The target was the H/ACA RNA-protein complex protein Gar1 from Nitrososphaerota.

Gar1 sequence: MSKLKRGPVFLGILLHNVGNEAVLKGKAVPRLGVKAYDEELNDVGYVTNIFGPVNSHFVAIKLTTDKKYPQGSKFYIME

Starting nanobody, numbered sequentially along the chain: QVQLQESGGGLVQAGGSLRLSCAASAAIFRFNAMGWYRQAPGKERAAAAAASRGGNTLAADSVKGRFTISRDNAKNTVYLQMNSLKPEDTAVYYCAALRLTERPTYYWGQGTQVTVSS

Predicted structure:
Amino acid sequence: MSKLKRGPVFLGILLHNVGNEAVLKGKAVPRLGVKAYDEELNDVGYVTNIFGPVNSHFVAIKLTTDKKYPQGSKFYIME
Amino acid sequence: QVQLQESGGGLVQAGGSLRLSCAASAAIFRFNAMGWYRQAPGKERAAAAAASRGGNTLAADSVKGRFTISRDNAKNTVYLQMNSLKPEDTAVYYCAALRLTERPTYYWGQGTQVTVSS
């Protein structure tokens, strides 16, 4: 419900983009559909997939912004 | 923390307005997101509003439309304009600086009391 409750949790770092999707090396394990935010707290889209090995997972974000992010960019979710 | 200093708290009647200020050191202000958190009696500290380094803002649903956060980069100061105050807004309000790294961390002010009477 609230976009800002307890604060940002580090979701992962950008590995590469494919069209309107960002693929991250994951740190947190989010719920599907939660909003994702960049380092400037812009709403950049939402989580669409979590995949890969259990100890080294990846997170896909569907981007809803035109902003381009370089490899290594950090993304966050709100608890 | 000596690096963040809140002011502007006090007693106000419901429906009233109050403006909180938080002065920060240049290094803290320039390199961090800034925010306001509040802790009501018997509750956990929760975010009320935040502003990114670039000026993008977020607000908790409970205060959206009533509270506005703003940054004055020339004065290294962040403000919280609180309008249409309700008794449930009564809390200690903390200024916070937020390091958005792989391990987000917080720098906290000492807090300022806001009391909204009915």

All structures and binding effects described here were predicted by a model, and experiments might show otherwise.

## Design 1: E102Y

The CDR3 substitution E102Y ranked worse than the starting sequence and was not kept. Tyrosine lay against Gar1 Phe10 and Lys74, as glutamate had, while nanobody Asp61 lost contact with Gar1 Ser2. The ring found no new partner, and giving up a negative charge beside the lysine may have been costly.

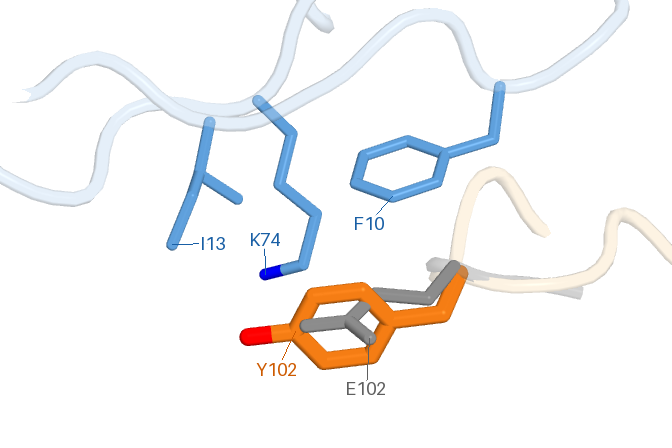
E102Y with Gar1 Phe10, Ile13 and Lys74, showing the old side chain in gray, the new one in orange and target residues in blue. The close-ups each come from a single predicted structure, whose polar contacts are dashed; the text counts only contacts that most of the models share.

## Design 2: T101R and Y106F

Together, T101R and Y106F in CDR3 were computed to be unfavorable. Arg101 preserved the backbone hydrogen bond to Gar1 Tyr76, but Phe106, lacking a hydroxyl, lost the bond to the Gar1 Arg6 backbone. That loss was a plausible cause, although the two effects were not separated.

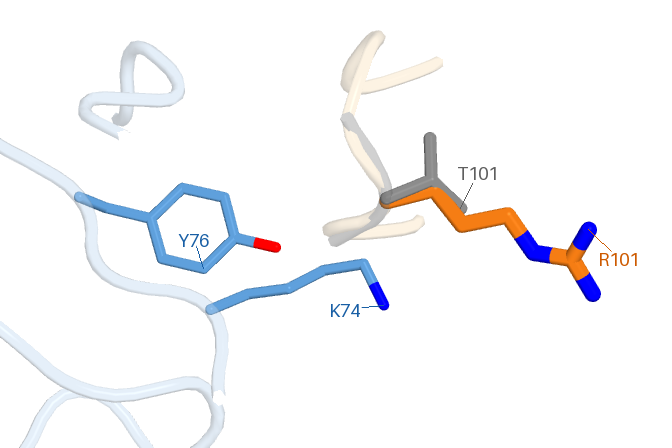
T101R beside Gar1 Lys74 and Tyr76.

## Design 3: G54P and L100F

Combining G54P in CDR2 with L100F in CDR3 ranked better, and this design became the parent sequence. Pro54 rested against Gar1 Glu40 in place of glycine's backbone hydrogen bond. Phe100 retained leucine's contacts with Gar1 Pro8, Glu39, Leu41 and Tyr76. Elsewhere, nanobody Asn32 gained a bond to the Gar1 Glu39 backbone, while nanobody Ser52 lost its bond to the Glu40 side chain. A stiffer loop, fuller coverage of a largely nonpolar patch, or both could account for the gain.

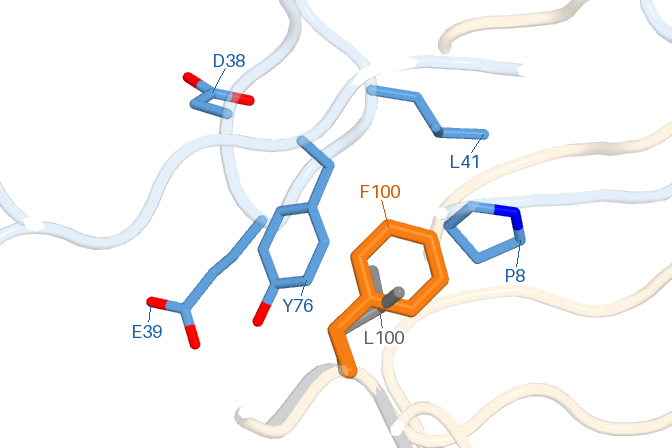
L100F among Gar1 Pro8, Asp38, Glu39, Leu41 and Tyr76.

## Design 4: R30S

R30S left the ranking essentially unchanged and was not adopted. Neither residue at this CDR1 position made a lasting contact with Gar1, consistent with a site outside the interface.

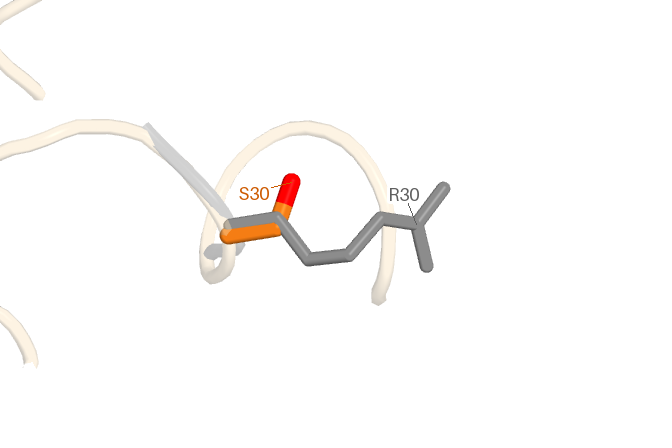
R30S, with no Gar1 residue near enough to draw.

## Design 5: S52H and Y106E

S52H with Y106E was expected to hurt binding greatly. In the parent sequence, Ser52 in CDR2 sat against Gar1 Glu40 and Leu41 and bonded to the Glu40 backbone, while Tyr106 bonded to the Gar1 Arg6 backbone. The variant could not be placed reliably on the target, so disruption of these anchors could only be inferred.

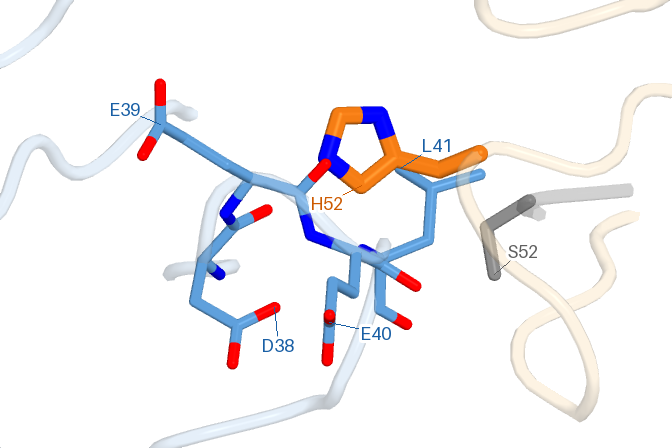
S52H laid onto the parent pose, with Gar1 Asp38, Glu39, Glu40 and Leu41.

## Design 6: S52N and F100I

The pair S52N and F100I ranked far worse, and its binding geometry was uncertain. Asparagine may have been too large for the serine site, and β-branched isoleucine may have fitted poorly where the ring had met Gar1 Pro8, Leu41 and Tyr76.

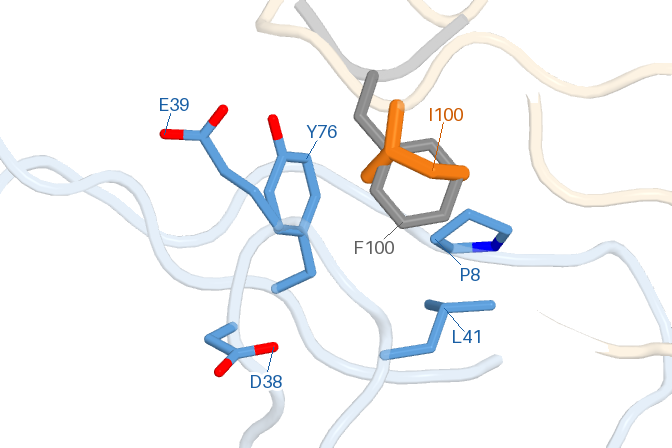
F100I with Gar1 Pro8, Asp38, Glu39, Leu41 and Tyr76.

## Design 7: N56E and P104Y

Introducing N56E and P104Y was computed to be strongly unfavorable. Nanobody Asn56 had bonded to Gar1 Asn42 and the Glu40 backbone, and Pro104 had lain against Gar1 Pro8 and Tyr76. No dependable complex emerged, but an added charge beside the acidic Gar1 loop at residues 38–40, or a bulkier, less constrained CDR3, could have been responsible.

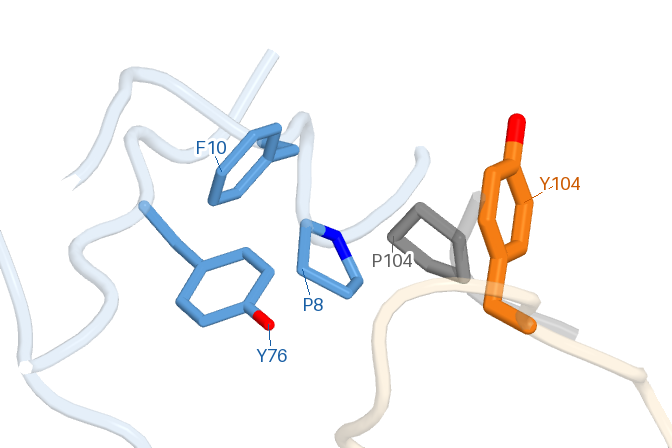
P104Y superimposed on the parent pose, near Gar1 Pro8, Phe10 and Tyr76.

## Design 8: L58V and F100Y

With L58V and F100Y, the nanobody ranked far worse and had no well-defined position on Gar1. The shorter valine may have failed to reach Gar1 Leu4, Tyr37 and Met78, which Leu58 had touched. Tyr100 also brought a hydroxyl to a mostly nonpolar site.

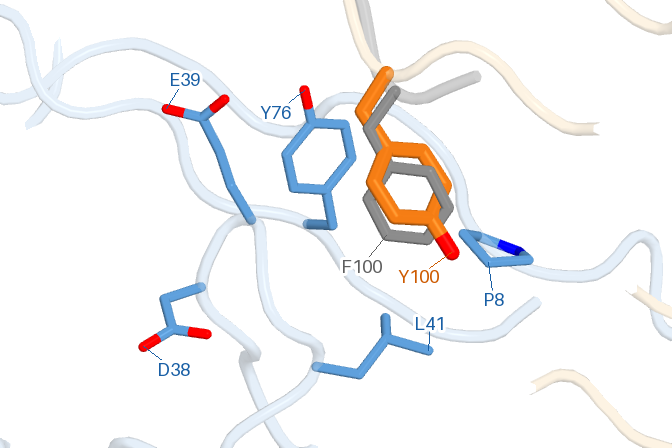
F100Y amid Gar1 Pro8, Asp38, Glu39, Leu41 and Tyr76.

## Design 9: A50Y and S52Y

The CDR2 substitutions A50Y and S52Y were expected to hurt severely. Ala50 had only grazed Gar1 Leu4 and Leu41, and Ser52 had sat close against the acidic loop. Two large rings may have crowded this surface, though the modelled complex was too uncertain to show it.

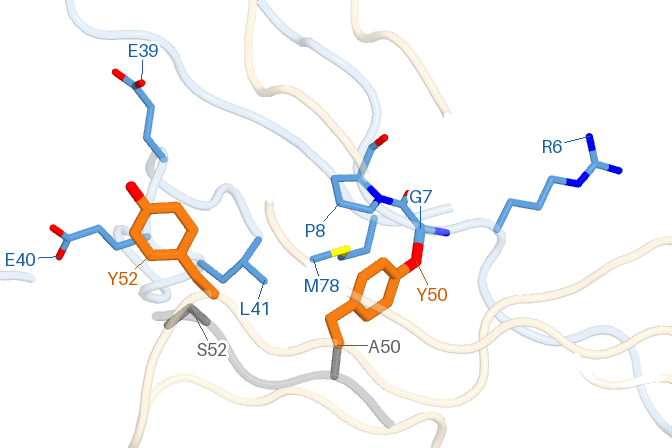
A50Y and S52Y with Gar1 residues including Arg6, Pro8, Glu40, Leu41 and Met78.

## Design 10: S52Y

On its own, S52Y ranked far worse. The nanobody adopted a different binding mode, in which Tyr52 bonded to Gar1 His16 and contacted Val23 and Phe51 instead of Glu40 and Leu41. This shift suggested that the original interface had no room for a ring at this position.

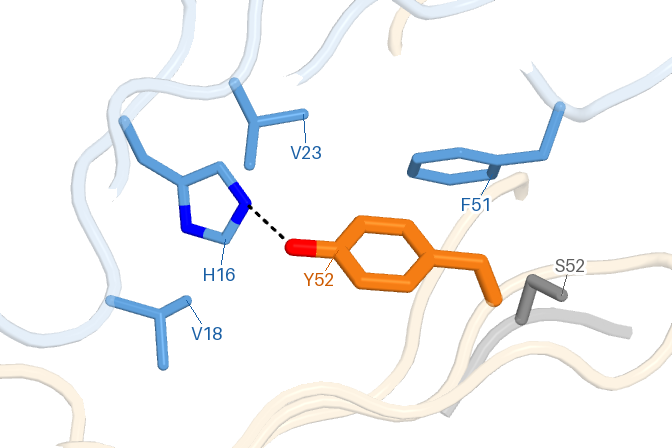
S52Y with Gar1 His16, Val18, Val23 and Phe51, the parent nanobody laid onto the new pose.

## Design 11: T101G

T101G was computed to be favorable and entered the parent sequence. Glycine kept the backbone hydrogen bond to Gar1 Tyr76, although neighboring Phe100 lost its own. The contacts did not explain the gain. Since position 101 engaged Gar1 through its main chain, glycine may have eased strain in the loop.

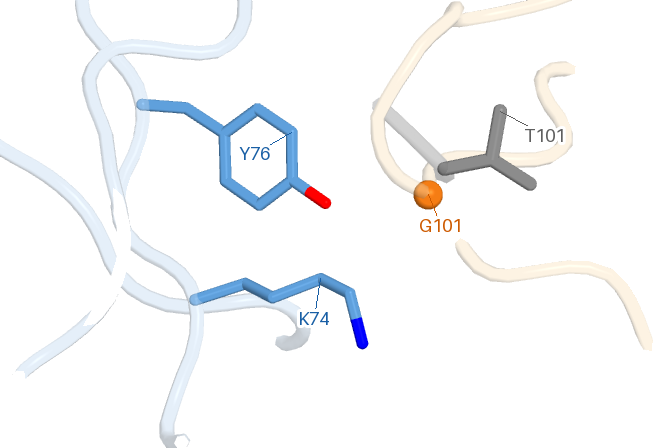
T101G next to Gar1 Lys74 and Tyr76.

## Design 12: N32M and G101V

A design carrying N32M and G101V ranked far worse than the new parent sequence and gave no trustworthy binding arrangement. Methionine could not reproduce an asparagine side-chain bond to the Gar1 Glu39 backbone, and valine may have restricted the loop beside Gar1 Tyr76. Either could have contributed.

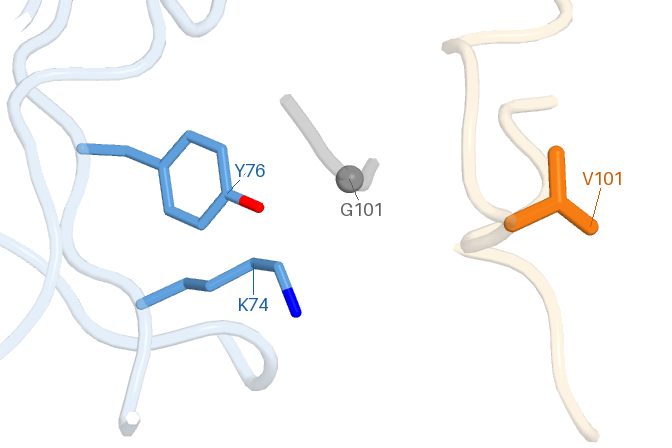
G101V overlaid on the parent pose, with Gar1 Lys74 and Tyr76.

## Design 13: I28L and F31L

I28L and F31L in CDR1 were together expected to help, and both were carried forward. Neither position engaged Gar1 consistently before or after, and nanobody Leu58 lost contact with Gar1 Leu4. The contacts thus offered no explanation, although an indirect effect on loop shape was possible.

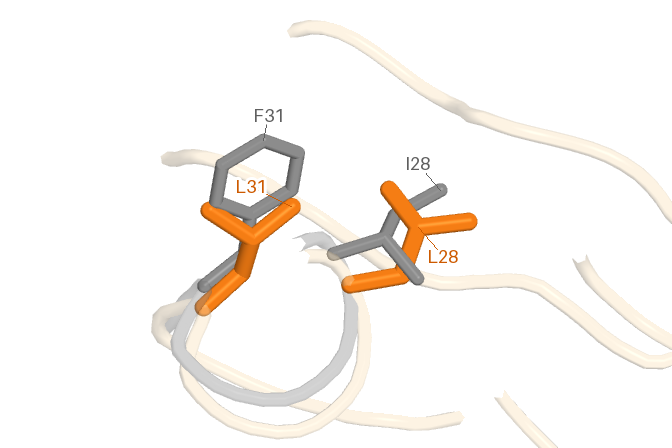
I28L and F31L, with no Gar1 residue close enough to show.

## Design 14: P54S

P54S ranked worse. Serine bonded to Gar1 Glu40 through both backbone and side chain, and nanobody Ser52 regained its bond to the Glu40 side chain. However, nanobody Asn32 lost its bond to Gar1 Glu39, and Leu58 and Pro104 lost contact with Gar1 Met78 and Pro8, respectively. Proline may have held a loop shape that served the wider interface better than extra local hydrogen bonds did.

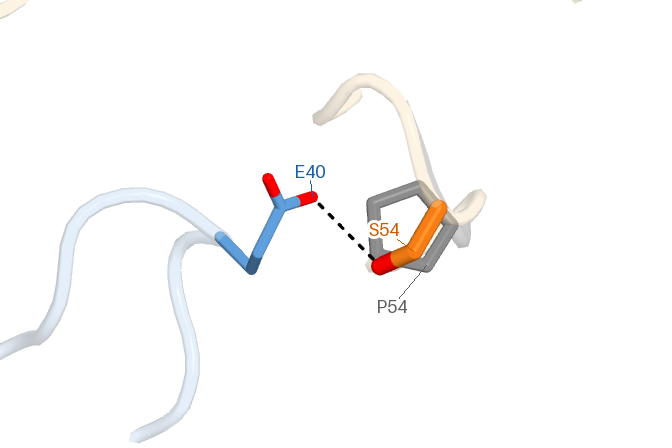
P54S beside Gar1 Glu40.

## Design 15: P54H and E102W

The combination of P54H and E102W was computed to be highly unfavorable. His54 hydrogen-bonded to Gar1 Glu40, and Trp102 reached Gar1 Ile13 as well as Phe10 and Lys74. As with P54S, the Asn32 bond to Gar1 Glu39 and the Leu58 contact with Gar1 Met78 disappeared. Losing the proline and the charge near Lys74 may have outweighed the added contacts.

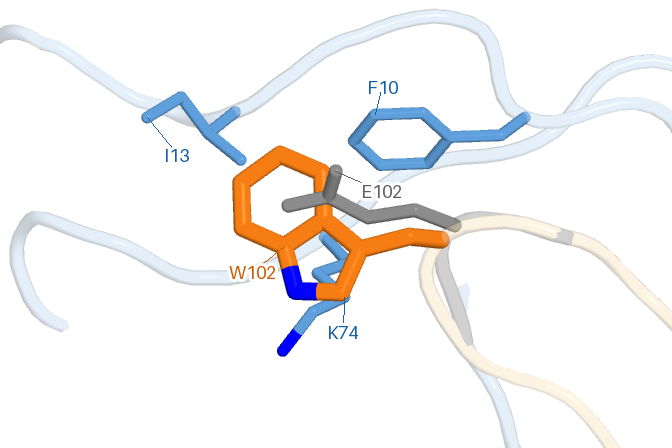
E102W with Gar1 Phe10, Ile13 and Lys74.

## Design 16: F100Y

F100Y alone was expected to hurt markedly, and no reliable complex was obtained. The only addition was a hydroxyl, which may have clashed or been buried without a partner among Gar1 Pro8, Glu39, Leu41 and Tyr76. This substitution could have sufficed to explain design 8.

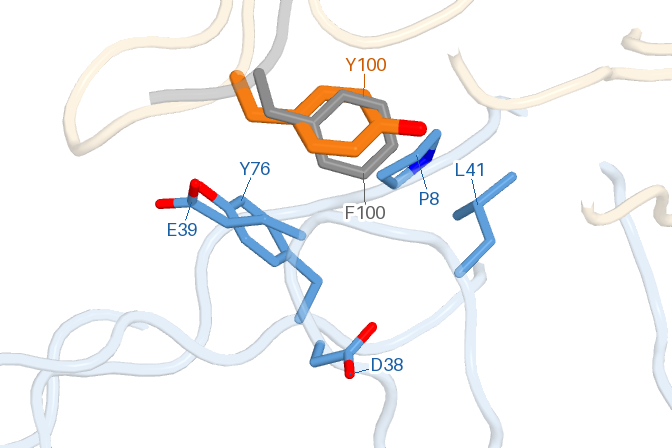
F100Y near Gar1 Pro8, Asp38, Glu39, Leu41 and Tyr76.

## Design 17: N32P and Y106L

Pairing N32P with Y106L ranked worse. Hydrogen bonds to the backbones of Gar1 Glu39 and Arg6 gave way to glancing contacts. Nanobody Tyr37 shifted its bond from Gar1 Arg6 to Gly7, and Pro104 gained contact with Gar1 Val9 and Phe10, apparently without making up for those losses.

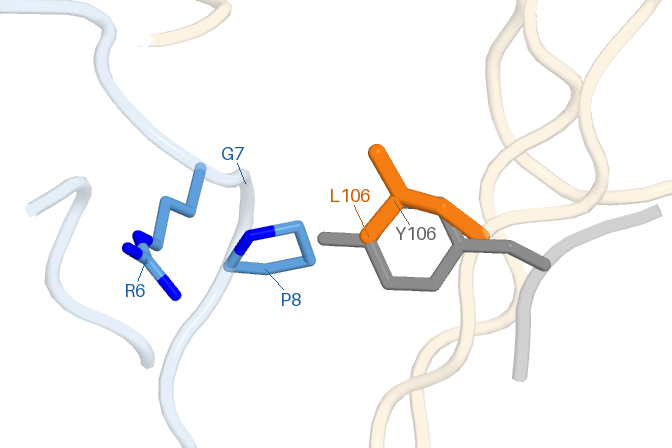
Y106L alongside Gar1 Arg6, Gly7 and Pro8.

## Design 18: L58D and F100L

L58D with F100L was computed to be very unfavorable, and the nanobody's placement was unresolved. Leu58 had lain against Gar1 Tyr37, Leu41 and Met78, a hydrophobic surface poorly suited to a carboxylate. Because the starting sequence had accommodated Leu100, aspartate was the likelier cause, although it was not tested alone.

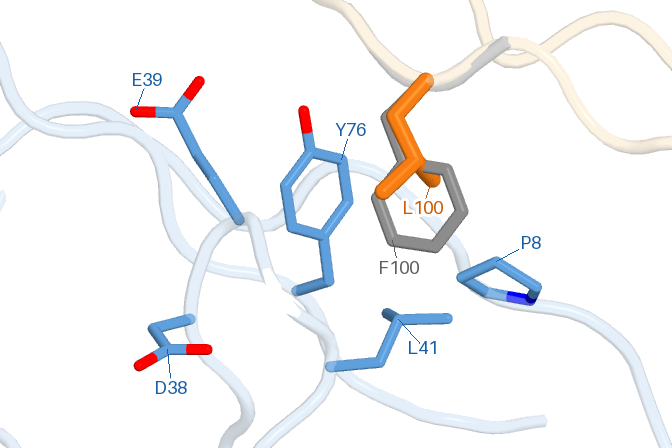
F100L among Gar1 Pro8, Asp38, Glu39, Leu41 and Tyr76.

## Final sequence and interface preferences

Design 13 was the best overall. It carried I28L, F31L, G54P, L100F and T101G, and ranked far better than the starting sequence.

Final nanobody: QVQLQESGGGLVQAGGSLRLSCAASAALFRLNAMGWYRQAPGKERAAAAAASRPGNTLAADSVKGRFTISRDNAKNTVYLQMNSLKPEDTAVYYCAALRFGERPTYYWGQGTQVTVSS

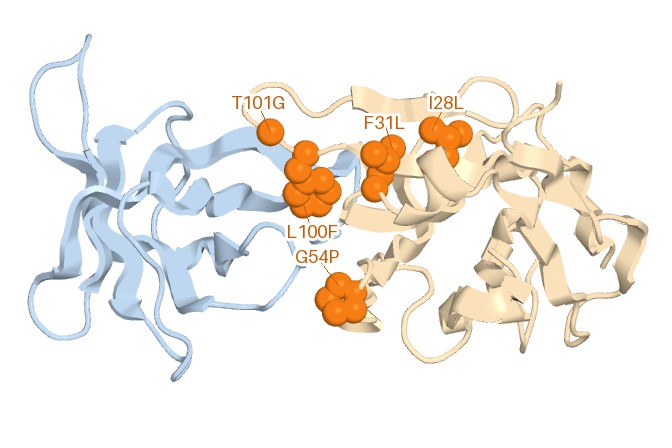
The final complex, with Gar1 in pale blue, the nanobody in pale orange and side chains that differ from the start as orange spheres.

The predictions favored a hydrophobic center, with nanobody Phe100 against Gar1 Pro8, Leu41 and Tyr76, Leu58 against Gar1 Tyr37, Leu41 and Met78, and Leu98 and Pro104 on Gar1 Pro8. Around it, neutral polar side chains bonded to the target backbone: Asn32, Ser52 and Asn56 at Gar1 Glu39 and Glu40, and nanobody Tyr37 and Tyr106 at Gar1 Arg6. Framework Ala47 added a main-chain bond to Gar1 Lys5. Proline was preferred at nanobody position 54 and glycine at 101, probably for loop shape, and glutamate at 102 beside Gar1 Lys74.

The clearest changes to avoid were tyrosine at nanobody position 52 or 100, followed by serine at 54 and tyrosine at 102. Paired substitutions also argued, less directly, against acidic residues at 56 or 58 and against removing the hydrogen-bonding groups at 32 or 106. Overall, the predictions favored preserving this close fit over adding bulk or local hydrogen bonds.